Side-chain edits in a minibinder designed against SdhE

The target is the FAD assembly factor SdhE from Rhodobacterales.

Target sequence: MTDVEINTLKRLRLRSWRRGMKEMDLILGSYADAHLADLDAGTIELYEEMLTENDQELYRWVSGQAAPPPRFAPLVSEITAHMSDGLNKSRSS

Starting binder sequence: HLSEEELEKMLEKIMKFLKIQAAVGRMLYKEQGMSEEEAEKRFKERFKEFIEEGVPEAKKYLEEFEPLLDEMFEEYILQ

Structure prediction before any mutation:
Amino acid sequence: MTDVEINTLKRLRLRSWRRGMKEMDLILGSYADAHLADLDAGTIELYEEMLTENDQELYRWVSGQAAPPPRFAPLVSEITAHMSDGLNKSRSS
Amino acid sequence: HLSEEELEKMLEKIMKFLKIQAAVGRMLYKEQGMSEEEAEKRFKERFKEFIEEGVPEAKKYLEEFEPLLDEMFEEYILQ
């Protein structure tokens, strides 16, 4: 991984944690920490584009309150799955 | 009057929302230092807002969801 790619990932992780809405901080920040380094270059470009969207819109998409634009639908689905998987791994009796 | 299919889709939408909010609530409680009382209040308030804005046909059943909310709060957020 090149220095440019590493710096891009660091920048995107920071932007994921610095939202205007606490739900979005946690949702996007945790997703970025867990998955961002594994995304291909095309998906990284989509992720960066999606981060420019309004936090209330992003929240509605991720929580299932509204459909995302079609280009973001696979990424939103991955983010939703990440959150659900976190619950399953964190469960204890 | 909701058909069987419409009811199933409505419940699926509600459960998807609750799992996302439970995951958020868990991080707030476990990782961000929010108190148990505030985490529970927030979890229930976000659900009420979601129903009122996004699933108004379920609004009359809000009280019926309370046992589910209590169970999910205990299982996913506290545990």

All structures here are modelled, and every effect on binding is a computed judgement of the predicted interface, not a measurement.

The first variant carries K16H and R26N, both in binder helix 1, and is expected to be a stronger binder than the starting design. K16 lies against target G64, whereas H16 hydrogen-bonds to the backbone of target V62 and rests on S63 and T80. N26 largely gives up the arginine's contact with target S90, and binder I20 now reaches target V62. A compact ring with a backbone partner plausibly anchors the helix better than a flexible lysine, though the edits are not tested separately. This variant becomes the template.

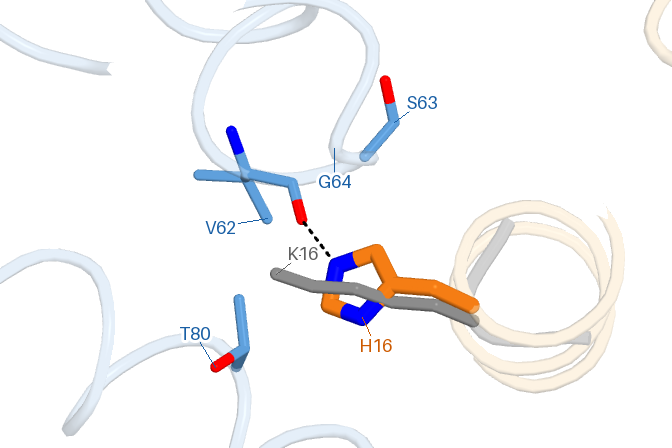
K16H beside target V62, S63, G64 and T80, with the old side chain in gray, the new one in orange and target residues in blue. Here and below, any dashes link polar atoms that lie close in one sampled model; the description keeps to bonds found in a majority of the models.

Combining R42T and E53D in helix 2 with Y76Q in helix 3 is predicted to weaken binding. Threonine is short and uncharged, and the salt bridge from R42 to target E23 disappears. Q76 loses the tyrosine's packing against target L87 and R91. D53 gains a salt bridge to target R60, apparently too little to compensate, and the template is kept.

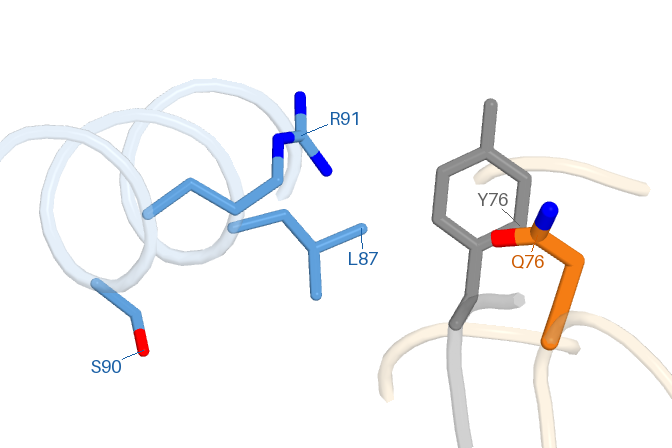
Y76Q with target L87, S90 and R91.

The variant with I20Q, F50Y and E75R, one edit in each helix, is far inferior by the score. The model cannot place it reliably, so only the old contacts are informative. I20 sits among target V62, T80 and M83, a partly nonpolar site that may suit an amide poorly. F50 lies on target Q65, and E75 pairs with target R91, which an arginine could repel. All three edits are dropped.

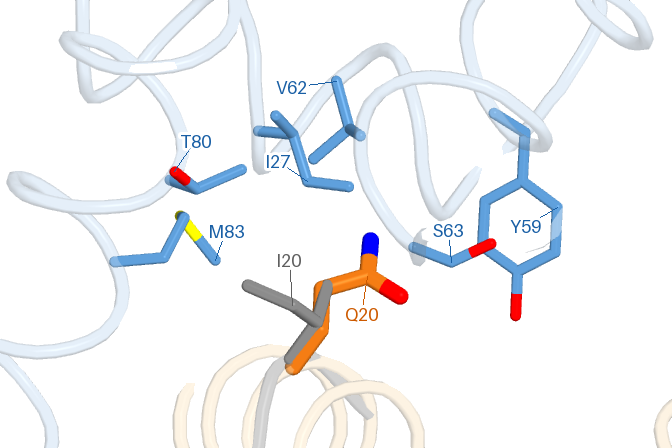
I20Q, laid onto the earlier design's pose, with target I27, Y59, V62, S63, T80 and M83.

Q32L in helix 1 and F50N in helix 2 are together predicted to destabilize the complex greatly, and are discarded. The binding mode is again uncertain. In the template, Q32 touches target L26 and F50 covers target Q65. Both variants that replace F50 lack a dependable pose, which hints that the unmodified phenyl ring matters, although other edits accompany each.

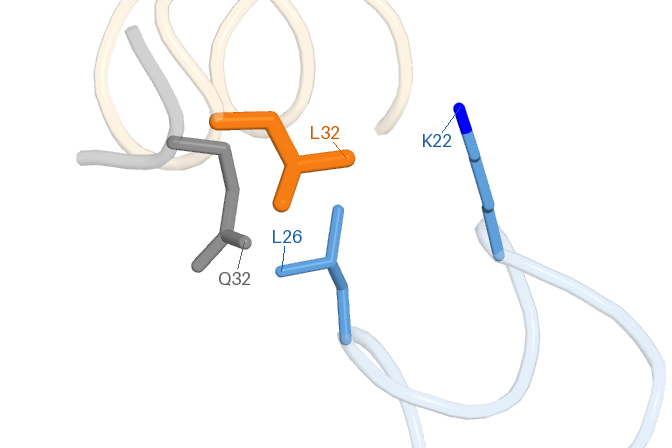
Q32L near target K22 and L26.

With A22I in helix 1 and E53L in helix 2, the design is expected to be a much weaker binder. I22 presses on target L87, which the alanine only grazes, while position 53 has no lasting contact in either form. Meanwhile binder I20, A23 and Y76 lose contact with target V62, M83 and L87, respectively. The branched side chain may wedge the surfaces apart. The template stands.

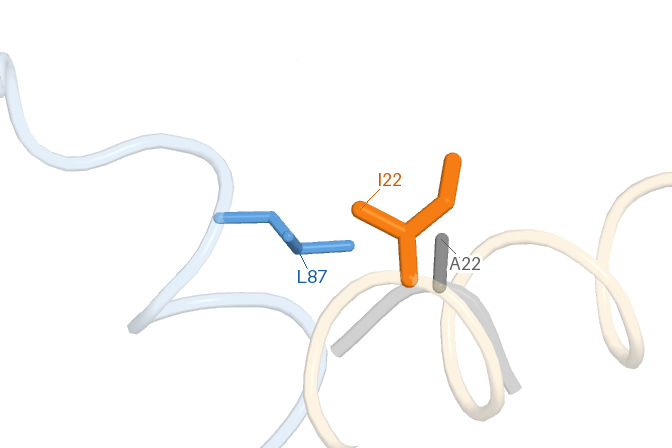
A22I next to target L87.

The helix 1 pair K19T and Q21E is predicted to strengthen binding. Position 19 trades contact with target L87 for contact with S84, and E21 keeps the glutamine's hydrogen bond to target Y59, for which a carboxylate is a good acceptor. Binder H16, F17 and I20 add contacts with target G64, Q65 and S63, respectively, suggesting that the helix settles more closely. Both edits enter the template.

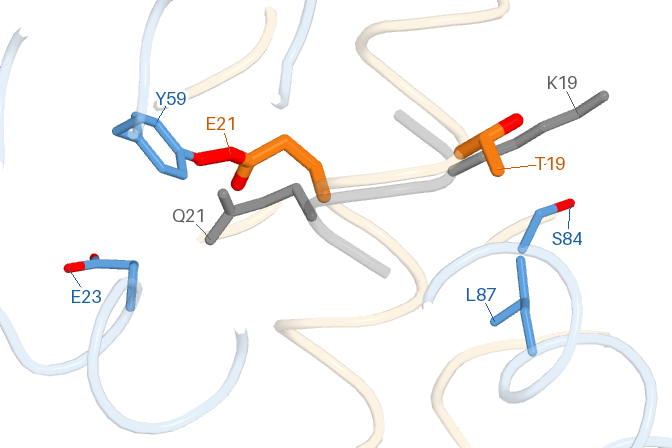
K19T and Q21E with target E23, Y59, S84 and L87.

A variant bearing A23Y in helix 1 and R42L in helix 2 is far inferior by the score. Y23 retains the alanine's packing on target M83 and L87 and adds hydrogen bonds to S30 and H82. L42, however, cannot pair with target E23, and binder H16 leaves target G64. The lost charge pair, the bulk of the tyrosine or both may outweigh the new bonds, and neither edit is retained.

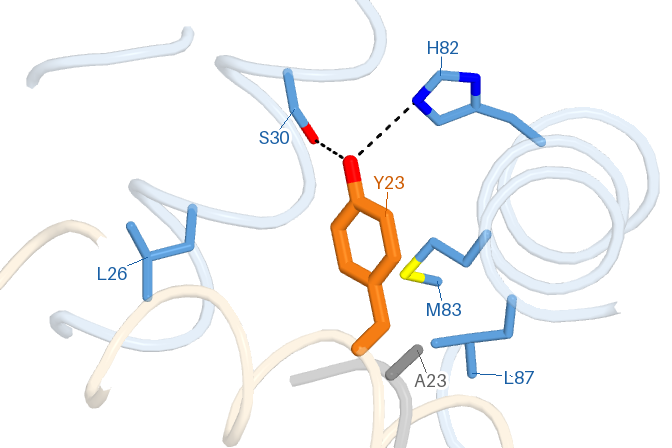
A23Y among target L26, S30, H82, M83 and L87.

Introducing F17L and N26A into helix 1 is predicted to destabilize the complex. F17 rests on target Q65, but leucine only brushes S63 and Q65, and A26 loses the asparagine's marginal contact with target S90. The broad aromatic face seems the likelier loss, since position 26 contributes little contact to begin with. The template is unchanged.

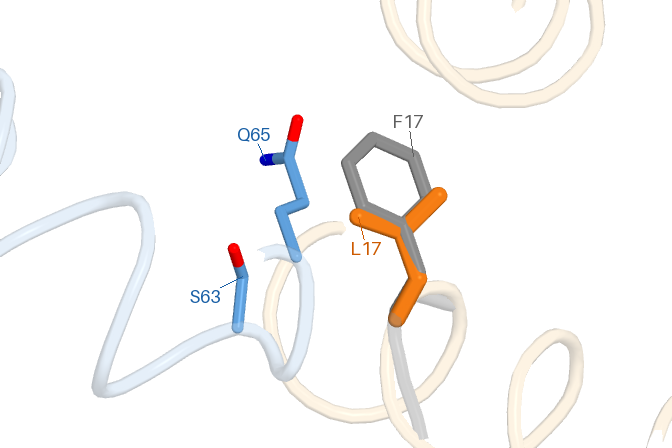
F17L beside target S63 and Q65.

N26D and M27I in helix 1, with E75T in helix 3, give what is expected to be a much weaker binder. D26 picks up a salt bridge to target R91 as position 75 loses one. M27 spans target L26 and M83, whereas the shorter, branched isoleucine reaches only L26. Binder E53 gains polar contacts with target R60 and Q65, but binder F17, A23 and Q32 all lose packing, as though helix 1 had shifted. The variant is set aside.

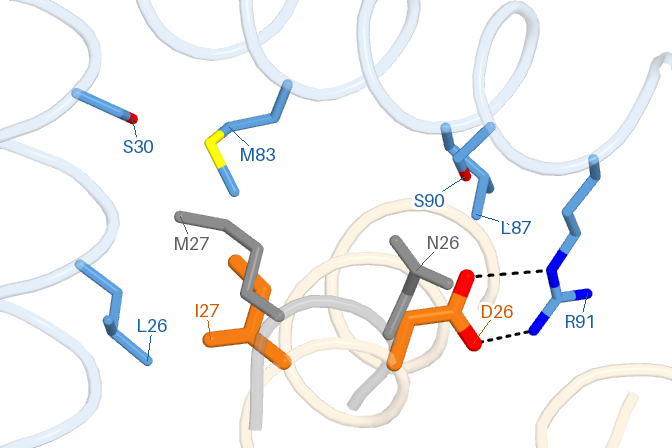
M27I and N26D with target L26, S30, M83, L87, S90 and R91.

Pairing E21R with N26E, both in helix 1, is predicted to weaken binding sharply. R21 exchanges the hydrogen bond to target Y59 for a salt bridge to E23, and E26 engages target S90 and R91. Yet binder H16, F17 and A23 lose their packing on target G64, Q65 and L87, respectively. As in the preceding variant, new charge pairs seem a poor substitute for a closely seated helix, and the edits are not kept.

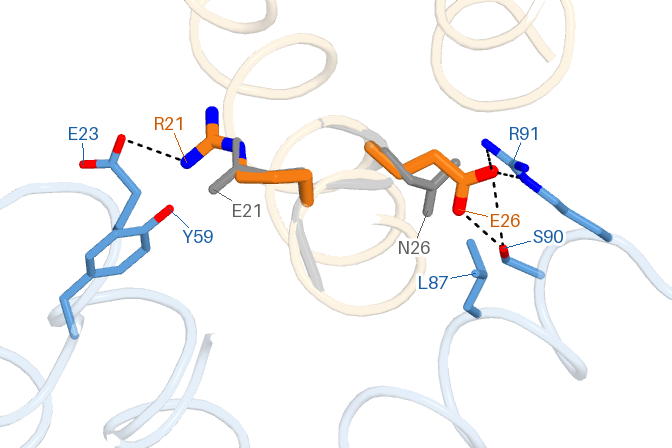
N26E and E21R with target E23, Y59, L87, S90 and R91.

The helix 2 edits R42K and R46L are predicted to destabilize the complex severely. No trustworthy pose emerges. In the template both arginines pair with target E23, and R46 also hydrogen-bonds to target Y59. Shortening one and making the other nonpolar may leave that acid poorly partnered, so the template remains.

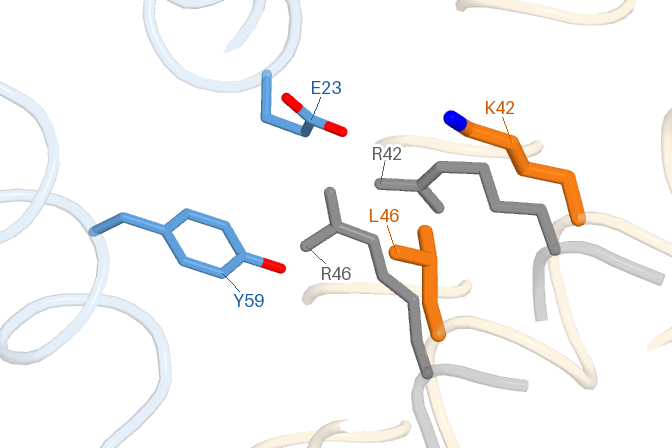
R46L and R42K near target E23 and Y59.

The variant with R42Q in helix 2 and Y76E in helix 3 is far inferior by the score and is dropped. Neutral Q42 hardly reaches target E23. E76 takes over the salt bridge to target R91 from binder E75, so no charge pair is added, while the tyrosine's cover over target L87 is lost. Both ends of the site thus appear to give something up.

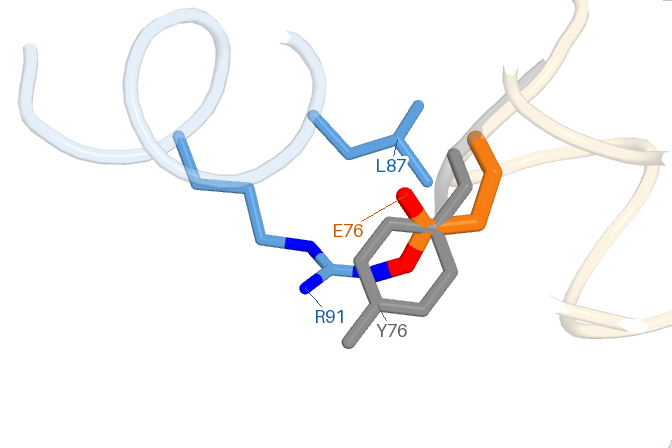
Y76E with target L87 and R91.

Q32E in helix 1 together with R42Y in helix 2 leaves predicted binding about the same. E32 stays on target L26 and adds a salt bridge to K22. Y42 replaces the arginine's salt bridge with a hydrogen bond and packing against target E23, so a long polar side chain may serve here even without a charge. Binder E21 also comes close to that like-charged residue, possibly offsetting a gain. The template is not replaced.

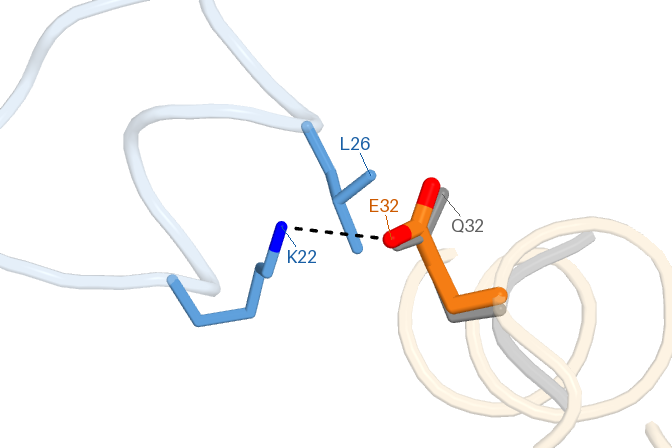
Q32E beside target K22 and L26.

Combining Q32W in helix 1, E75T in helix 3 and Q79D at the C-terminus is predicted to weaken binding. W32 lies on target K22 instead of L26, and T75 forfeits the salt bridge to target R91. Position 79 only skims target S90 and R91 before and after, so the other two edits are likelier causes. None is carried forward.

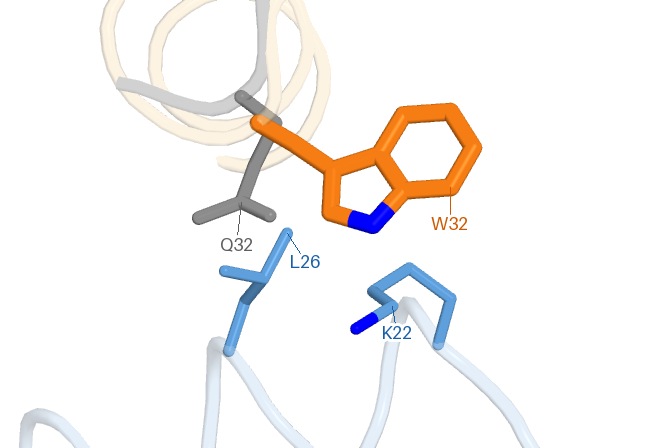
Q32W near target K22 and L26.

With K13G and A23V in helix 1, the design is expected to be a far weaker binder. G13 loses only a faint contact with target G64. V23 touches target M83 and L87 as alanine does, though binder A22 slips off L87. These small changes hardly explain the size of the effect, but glycine may destabilize the helix and valine may crowd a tight spot. The template is retained.

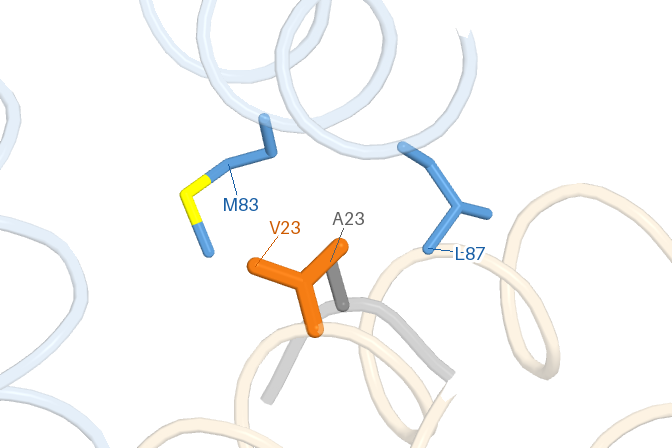
A23V against target M83 and L87.

V24L in helix 1 and R46F in helix 2 are together about even with the template by the score. Leucine extends the valine's contacts with target E23 and I27 to include L26 and M83. F46 gives up the salt bridge to target E23 and the hydrogen bond to Y59, although binder R42 now also packs against E23. Added packing may balance the lost polar bonds, and the edits are not adopted.

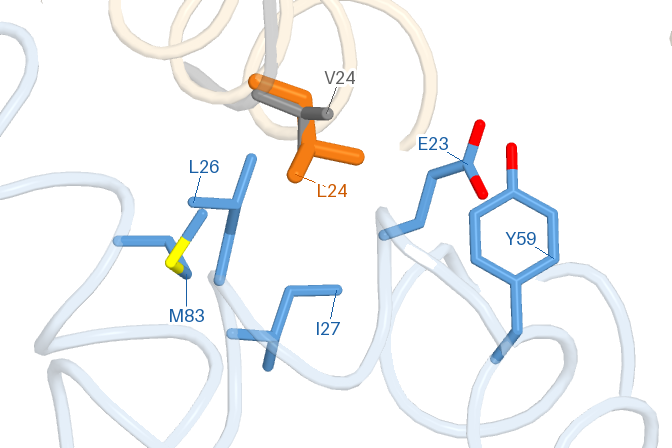
V24L among target E23, L26, I27, Y59 and M83.

A variant with A23V, V24I and M27Q, all in helix 1, is predicted to destabilize the complex. V23 keeps the alanine's partners, and I24 adds target L26 and M83 to those of valine. Polar Q27, however, loses target M83 and scarcely meets L26, while binder H16, F17 and Q32 each shed a contact. This nonpolar patch probably prefers methionine, though valine at 23 may share the blame. The template stays.

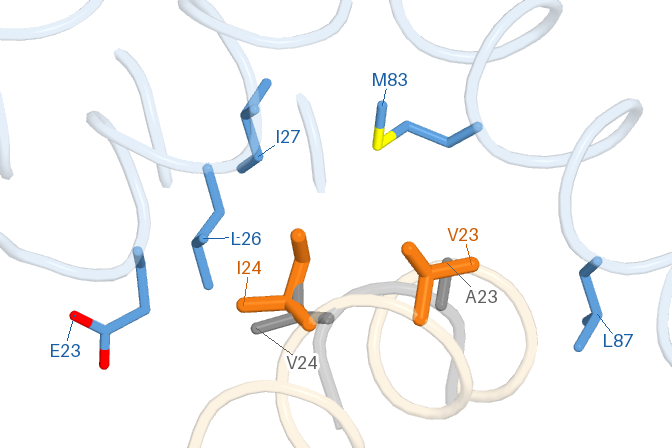
V24I and A23V with target E23, L26, I27, M83 and L87.

V24I in helix 1, with R46K and G54T in helix 2, is superior by the score. I24 here contacts the same target residues as valine, E23 and I27. K46 preserves the salt bridge to target E23 but not the hydrogen bond to Y59. Where glycine makes no lasting contact, T54 both packs against and hydrogen-bonds to target Q65, and binder F17 gains target S63. The threonine is an attractive explanation, but its effect is not isolated. All three edits join the template.

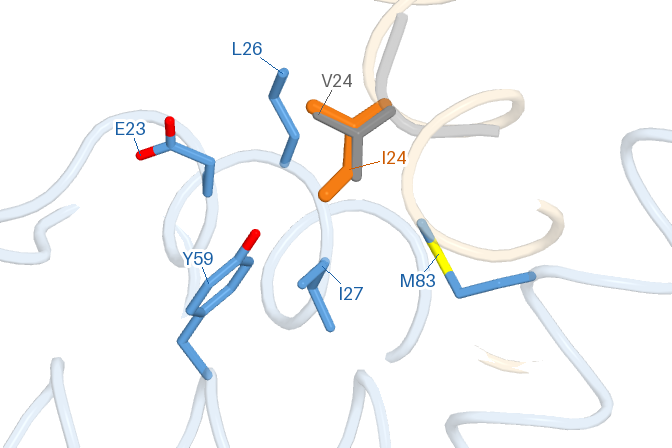
V24I with target E23, L26, I27, Y59 and M83.

Making F17Y and I20V in helix 1 has no clear effect on predicted binding. Y17 keeps the ring on target S63 and Q65 and adds a hydrogen bond to Y59. The smaller V20 holds target V62 and S63 but loses T80 and M83, and binder A23 leaves target L87. Gain and loss may cancel, and the template is kept.

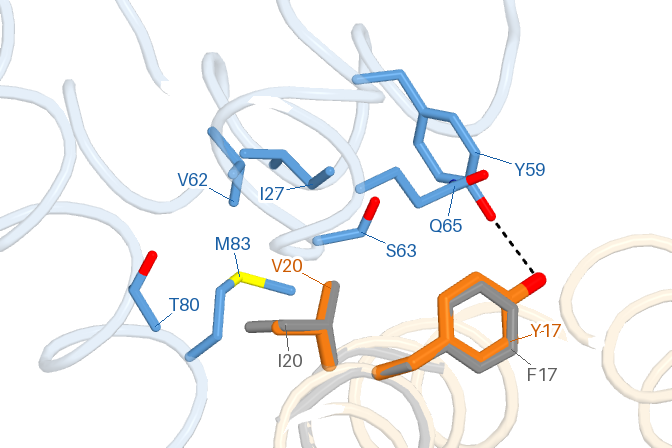
I20V and F17Y with target I27, Y59, V62, S63, Q65, T80 and M83.

The best design overall carries K16H, K19T, Q21E, V24I, R26N, R46K and G54T. It is expected to be a much stronger binder than the starting design, and its interface is modelled with confidence.

Final binder sequence: HLSEEELEKMLEKIMHFLTIEAAIGNMLYKEQGMSEEEAEKRFKEKFKEFIEETVPEAKKYLEEFEPLLDEMFEEYILQ

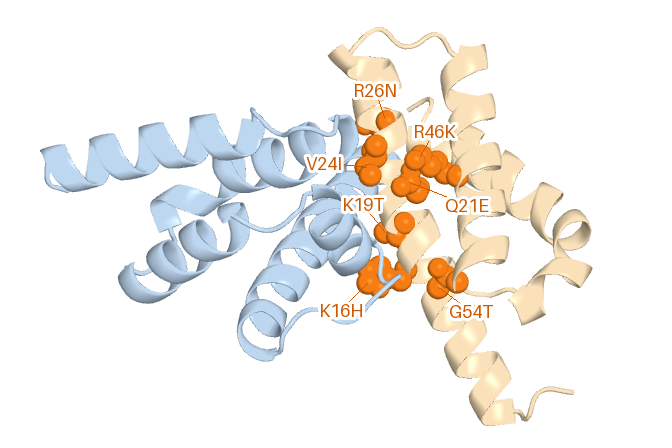
The final complex, with the target in pale blue, the binder in pale orange and side chains that differ from the start as orange spheres.

Although every variant combines edits, the predictions consistently favor a closely seated helix 1. Its nonpolar I20, I24, M27 and L28 cover a target surface that includes L26, I27, V62 and M83, with small alanines at binder positions 22 and 23 facing target L87. Around target residues 62 to 65, they favor histidine at binder position 16, an aromatic ring at 17, phenylalanine at 50 and threonine at 54. Binder T19 meets target S84, and binder E21 accepts a hydrogen bond from target Y59.

At the edges, the predictions favor long basic side chains at binder positions 42 and 46 for target E23, though an aromatic residue at either is tolerated alongside another edit. Glutamine or glutamate at binder position 32 suits target K22 and L26, and binder E75 and Y76 serve target R91 and L87. The predictions argue against enlarging binder positions 22 and 23, making 20 or 27 polar, replacing F50, E75 or Y76, and adding salt bridges at the expense of helix 1 packing.